# Tuning a minibinder against a Triticinae ubiquitin-like domain

A phenylalanine sits on a strand of the target, a ubiquitin-like domain-containing protein from Triticinae, with aliphatic side chains and an acidic loop nearby. All structures and binding changes here are computed, and none is measured.

Target: AQPSAQPQTYLDLAPTTAKPPPRNQSPSRRPLHKNRSRSMKIHVRLLNNTAHDLEVEGSDTIGSVKAKIMEKEGVPPQQQLLFFADEGLEDARTLADHGIEDGASVCLIAINMQG

Starting binder: SSEETFDILSGAANYLKREAMKLDSDGEMERLFQGVVADLRRQGKVTSPKMERILDFVWRNILKFVAVAKQ

The predicted pose of the binder on its target:
């Protein structure tokens, strides 16, 4: 029984052992990274340099983002024009489809209803 | 810059909305939009096909808004 069964532990120094099975209970024991990797924030900037943070996911459609903006600003989604990197954002596409990632700044033009 | 572009687009959007509300025919609306685009070109503010596509996007959304507002 020579040394090692040739596992792939070629660089492992530690044999052993007995790392007890770390747990065998529900996952709530792991304080792992929350699911924050899917949740992200974007900054919605208006012309008056006001900005609002939204919690979103890359899978959210632009239409759903506009609904969140309506909750904060009161502007109906049909009156919202959103832009990222000088590209207009389409309601049926997602943030990921437009390449929008955590921390991105998105610009909002609200079409004036009074006038 | 993106901030200058945003100001140009916002000004155009609000002007187009205001003027389109006064018009009743597709021909008048098309002439309005093409006039604004031509003015922006003369001012050197439309410098790329990308900006023209953005202006088309703005116009499409203004037409939807105007249609809803007029019933």
């Amino acid at each position: 029984a020579q040394p090692s069964a040739q596992p792939q532990t070629y660089l492992d120094l530690a044999p052993t052992t007995a790392k007890p099975p770390p747990r065998n209970q529900s996952p709530s024991r792991r304080p792992l990274h929350k699911n924050r990797s899917r949740s992200m924030k974007i900054h919605v900037r208006l012309l008056n340099n006001t900005a609002h943070d939204l919690e979103v996911e890359g899978s959210d459609t632009i239409g759903s983002v506009k609904a969140k903006i309506m909750e904060k600003e009161g502007v109906p989604p049909q009156q919202q024009l959103l832009f990222f990197a000088d590209e207009g954002l389409e309601d049926a596409r997602t943030l990921a489809d437009h390449g929008i990632e955590d921390g991105a700044s998105v610009c909002l033009i609200a079409i004036n209803m009074q006038g | 810059s993106s901030e200058e572009t945003f100001d140009i687009l916002s000004g155009a959007a609000n002007y187009l909305k205001r003027e389109a509300m006064k018009l009743d025919s597709d021909g008048e609306m098309e002439r309005l939009f093409q006039g604004v685009v031509a003015d922006l070109r003369r001012q050197g503010k439309v410098t790329s096909p990308k900006m023209e596509r953005i202006l088309d996007f703005v116009w499409r959304n203004i037409l939807k808004f105007v249609a809803v507002a007029k019933q």

Swapped residues always belong to the binder, and the partners they touch belong to the target. Each design is compared with the baseline, meaning the best design so far.

## Helix 1 and the far end of helix 3

The first design combines F6L and F65K. Phe6, on helix 1, rests against Leu47, Cys107 and Ile109, while Phe65, on helix 3, meets Gln79 and Met113. Predicted binding is on par with the baseline, so neither swap is kept. In a shifted pose, Leu6 retains only Leu47, and Lys65 touches Met113 and hydrogen-bonds to the Gln78 backbone. Gains and losses may cancel.

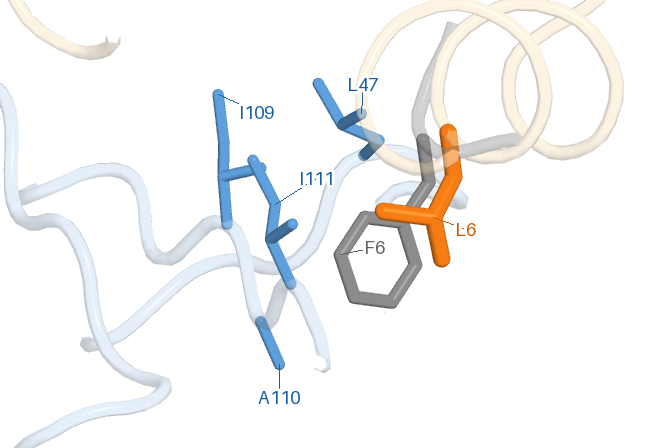
F6L near target Leu47 and Ile109, with the old side chain gray, the new one orange and target residues blue. Only one of the repeated predictions is pictured each time, with dashes for its possible hydrogen bonds; the text counts only contacts that most of the models share.

S2H changes a serine with no steady partner, and F6E replaces the same Phe6 ring. The computed verdict is reduced binding. No reliable pose emerges, but a carboxylate probably suits the greasy Leu47 patch poorly.

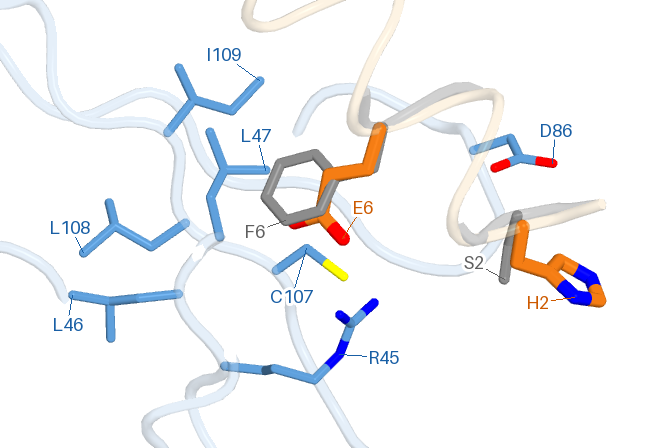
F6E and S2H, overlaid on the earlier pose near target Leu47, Asp86 and Cys107.

F6Y adds a hydroxyl to that ring, and A13L enlarges an alanine lacking steady contacts. With both included, the binder is expected to track the baseline closely, and the baseline stays. The pose shifts, with Tyr6 moving to Asn48 and Leu13 only grazing Leu47, Ile109 and Ile111.

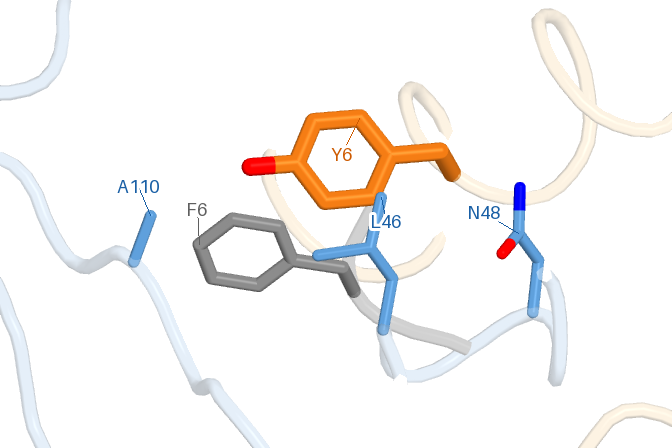
F6Y near target Leu46 and Asn48.

L9F alters a contact with Ile109, while N14L replaces an amide bonded to the Asn112 backbone. This binder is predicted to engage less tightly than the baseline. Its placement is uncertain, though leucine's side chain cannot supply that hydrogen bond.

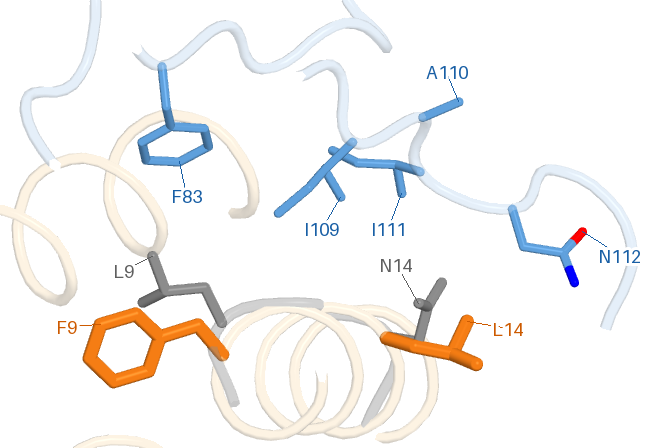
L9F and N14L, overlaid on the earlier pose near target Phe83, Ile109 and Asn112.

A13E puts a charge on the uninvolved Ala13, and F65Q replaces the ring beside Gln79 and Met113. Together they render the modelled binder far less sticky. There is no dependable pose, but burying glutamate near hydrophobic residues could be costly.

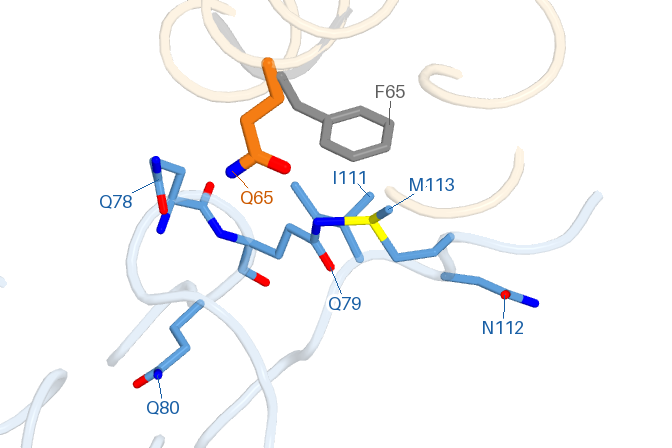
F65Q, overlaid on the earlier pose near target Gln79 and Met113.

Next, F6M replaces the ring on Leu47, Cys107 and Ile109, and D7A trims an aspartate that brushes Leu47. Predicted binding is far stronger, and this becomes the baseline. Met6 lies against Leu46, Leu47 and Cys107, Ala7 stays peripheral, and binder Ile62 gains Ile111. A flexible side chain may fit better, or removing a charge may help; the pair does not separate these effects.

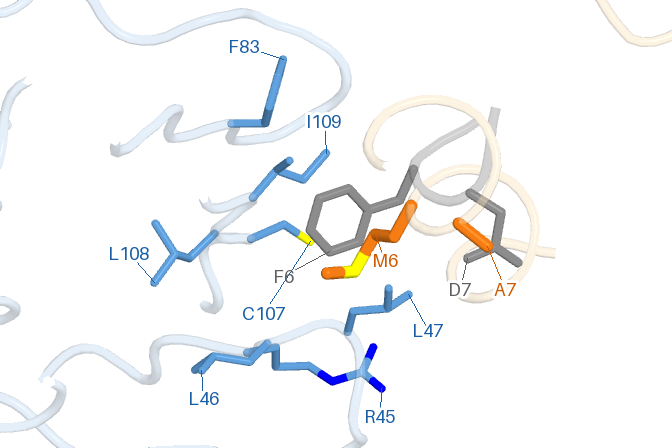
F6M and D7A near target Leu46, Leu47 and Cys107.

## Facing target Phe83 and Ile109

In this baseline, Leu9 touches Phe83 and Ile109, and Lys50 on helix 3 touches Asp86. The computed verdict on L9Y with K50R is reduced binding. Arg50 forms a salt bridge with Asp86, but Tyr9 loses Phe83, which may matter more.

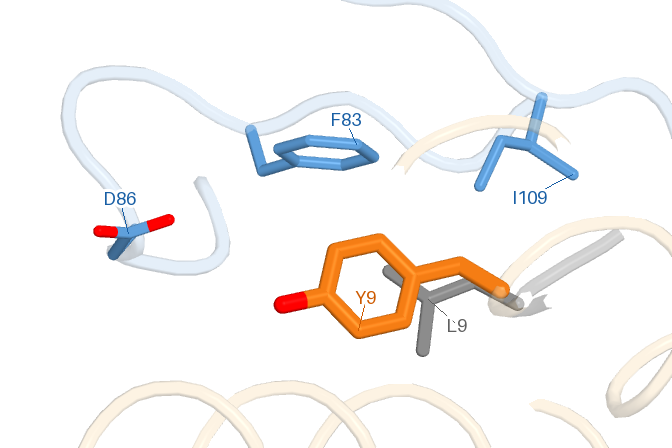
L9Y near target Phe83, Asp86 and Ile109.

Another design pairs L9Y with M6W, replacing the methionine on Leu46, Leu47 and Cys107. With these included, the binder is expected to underperform the baseline. Trp6 reaches Phe83, Cys107 and Ile109, but Tyr9 only skims Ile109 and binder Val58 loses Phe83. The larger rings may crowd each other.

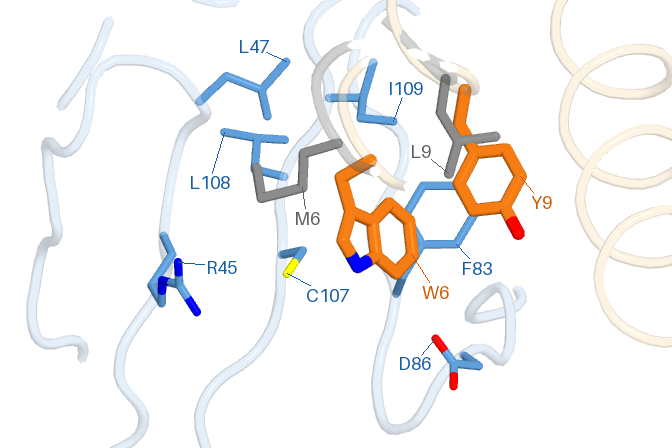
M6W and L9Y near target Phe83, Cys107 and Ile109.

L9E and S10M change neighbours that both touch Ile109, with Leu9 also on Phe83. This binder is predicted to engage far less tightly. Its pose is unresolved, but a charge on that hydrophobic surface is a plausible cause.

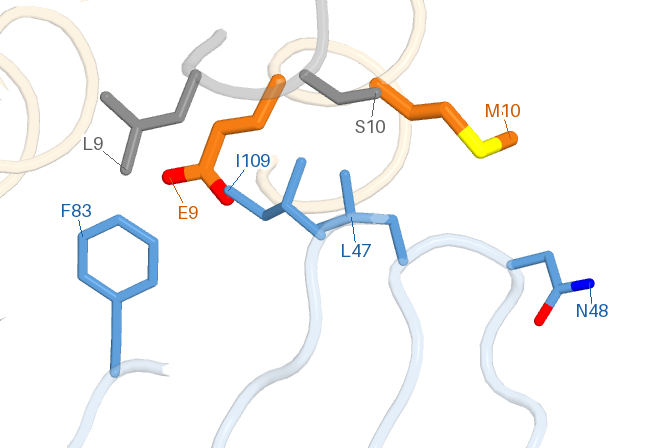
L9E and S10M near target Leu47, Phe83 and Ile109.

M6Q makes the side chain on Leu47 and Cys107 polar, while A13L enlarges an alanine now grazing Leu81. The pair renders the modelled binder far less sticky, with no trustworthy pose. Since A13L is tolerated alongside F6Y, suspicion falls mainly on the glutamine.

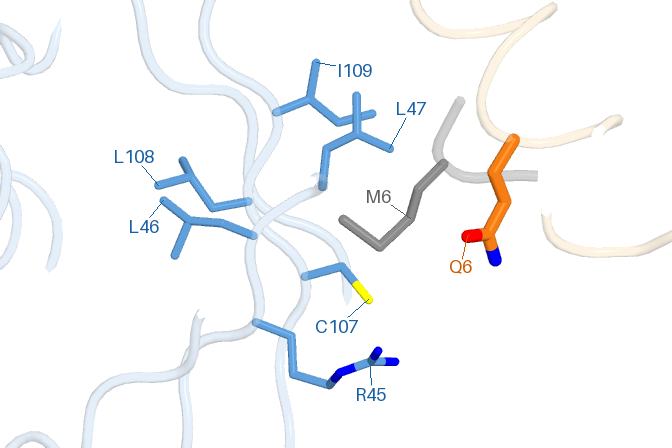
M6Q, overlaid on the earlier pose near target Leu46, Leu47 and Cys107.

## Along the target's Ile111 to Gln114 loop

K17R and I62V change residues that both rest on Ile111, with Lys17 also bonding to the Asn112 and Gln114 backbones. Predicted binding is stronger, and both swaps carry forward. Arg17 keeps Ile111 and Asn112, while Val62 scarcely reaches Ile111. These contacts do not explain the gain.

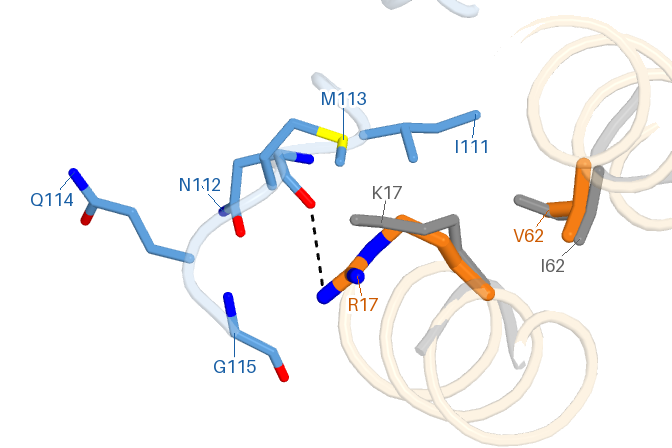
K17R and I62V near target Ile111, Asn112 and Gln114.

R17A removes that arginine, and F65A removes a ring lying on Gln79, Ile111 and Met113. The computed verdict is improved binding, making this the baseline. Both alanines touch Met113, as does binder Met21. Binder Arg18 bonds to the Asn112 backbone, and binder Val68 meets Gln78. Smaller side chains may let the loop settle against the helices.

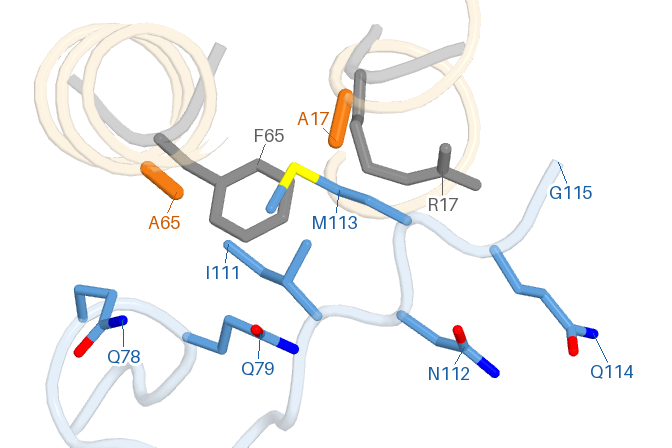
R17A and F65A near target Gln79, Asn112 and Met113.

A17M extends the alanine beside Met113, and N61L replaces the helix 3 amide on Leu81. With both included, the binder is expected to fall far below the baseline. Met17 touches Ile111 and Met113, and Leu61 keeps Leu81, but binder Arg18 loses its Asn112 bond, Met21 loses Met113, and Met6 loses a contact with Phe83. Met17 may displace its neighbours, though Leu61 could also be responsible.

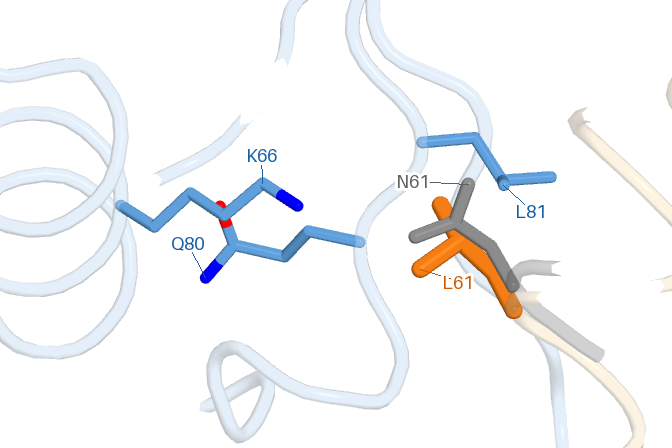
N61L near target Gln80 and Leu81.

A7M lengthens a residue at the edge of Leu47, and N14Q lengthens the amide bonded to the Ala110 and Asn112 backbones. This binder is predicted to engage about as tightly as the baseline, which stands. Met7 remains peripheral, and Gln14 preserves the backbone bonds, perhaps cushioning losses elsewhere along the loop.

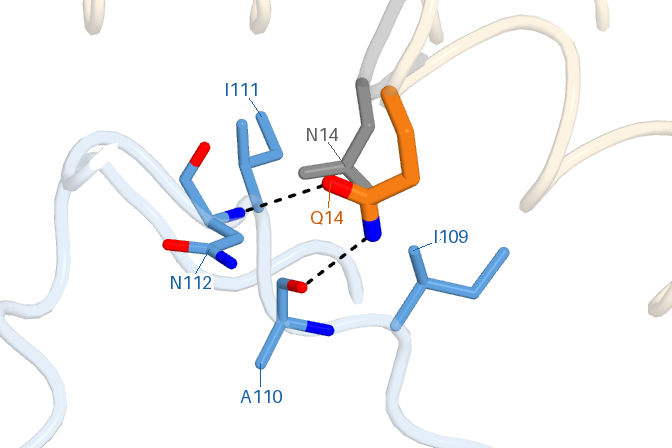
N14Q near target Ala110 and Asn112.

N14Y exchanges that amide for a ring, while A65S adds a hydroxyl beside Met113. The swaps render the modelled binder less sticky. Tyr14 leans on Asn112 without the backbone bonds, binder Arg18 loses its own, and Ser65 makes only glancing contact. Lost hydrogen bonding is a likely cost.

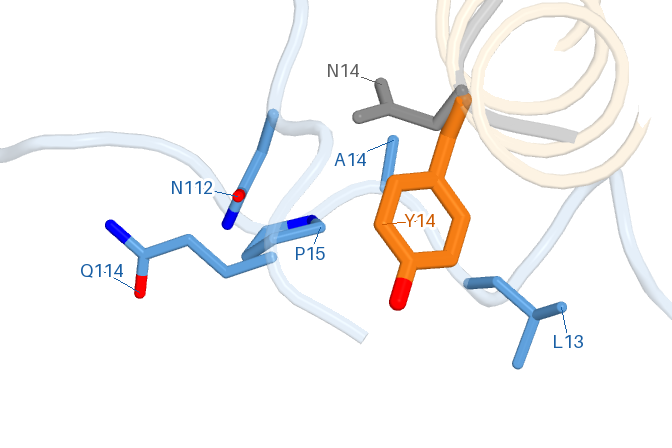
N14Y near target Asn112 and Gln114.

## Helix 3 across the target's sheet

A13M lengthens the helix 1 alanine that skims Leu81 and Ile111, and F57R replaces a helix 3 ring spread over Phe83, Gly88, Leu89 and Glu90. Predicted binding is far weaker than the baseline's. With no reliable pose, there are no new contacts to read. Arginine may be a poor substitute for the ring's flat, nonpolar face, even beside an acidic loop, though the added bulk of Met13 could also contribute.

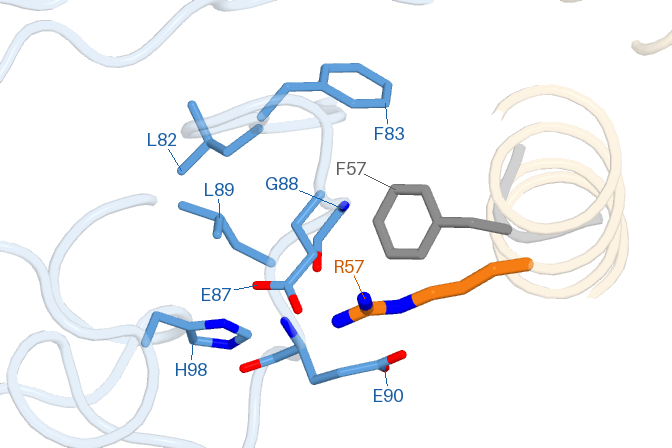
F57R, overlaid on the earlier pose near target Phe83, Gly88, Leu89 and Glu90.

K50R changes a lysine now just brushing Asp86, and A65R replaces the alanine on Met113. The computed verdict is greatly reduced binding. Arg50 touches Asp86, and Arg65 meets Gln79 and Met113 while bonding to the Gln78 backbone. However, the pose shifts: binder Met6 and Leu9 leave Phe83, and Ser10 leaves Ile109. The new contacts seem to come at the expense of central packing.

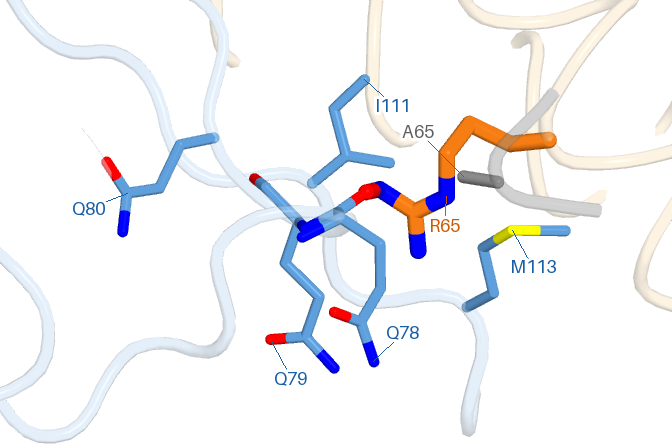
A65R near target Gln78, Gln79 and Met113.

F57M trades the ring on Phe83, Gly88, Leu89 and Glu90 for a flexible chain, while V66F enlarges a valine at the fringe of Met113. With both included, the binder is expected to underperform the baseline by a wide margin. Met57 keeps only Gly88, and Phe66 still hardly reaches Met113. Binder Met6 also loses Phe83, and binder Ala69 loses Met113. Giving up the ring's broad packing is the likelier cause, although neither swap is tested alone.

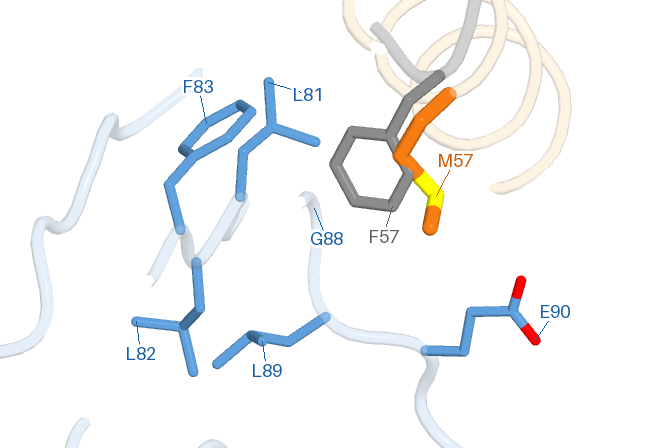
F57M near target Phe83, Gly88, Leu89 and Glu90.

## The whole interface

The best design overall is the baseline reached with R17A and F65A. It differs from the start by F6M, D7A, K17A, I62V and F65A, and it is predicted to bind far more strongly, with a confidently modelled interface.

Final binder: SSEETMAILSGAANYLAREAMKLDSDGEMERLFQGVVADLRRQGKVTSPKMERILDFVWRNVLKAVAVAKQ

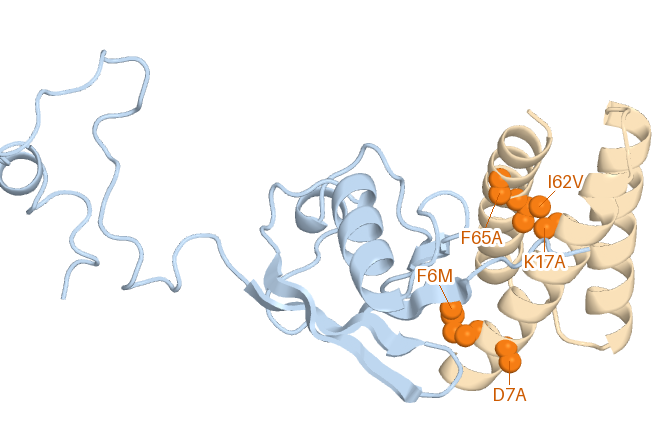
The whole final complex, with the target pale blue, the binder pale orange and the side chains that differ from the start as orange spheres.

The predictions favor a binder that surrounds target Phe83 with nonpolar side chains from both helices. Binder Met6, Leu9, Phe57 and Val58 do that job, with Ser10 on target Ile109 and Asn61 on target Leu81 alongside. Methionine at position 6, leucine at 9 and an aromatic ring at 57 are the preferred choices. At the acidic edge, binder Ile54 rests on target Asp86, and binder Arg60 forms a salt bridge with target Glu90.

Along the target's Ile111 to Gln114 loop, the predictions favor an amide at binder position 14, either Asn or Gln, to hydrogen-bond with the backbone. They also favor alanine at positions 17 and 65, which appears to leave room for binder Arg18 to reach target Asn112 and for binder Met21 to lie against target Met113.

Because the swaps all come in pairs, the warnings are inferences. The predictions argue against Glu or Gln at position 6, Glu at 9 or 13, aromatic rings at 9, and loss of either the amide at 14 or the ring at 57. They also discourage lengthening the alanines at 17 and 65, since extra contacts at the rim do not seem to repay lost packing on target Phe83.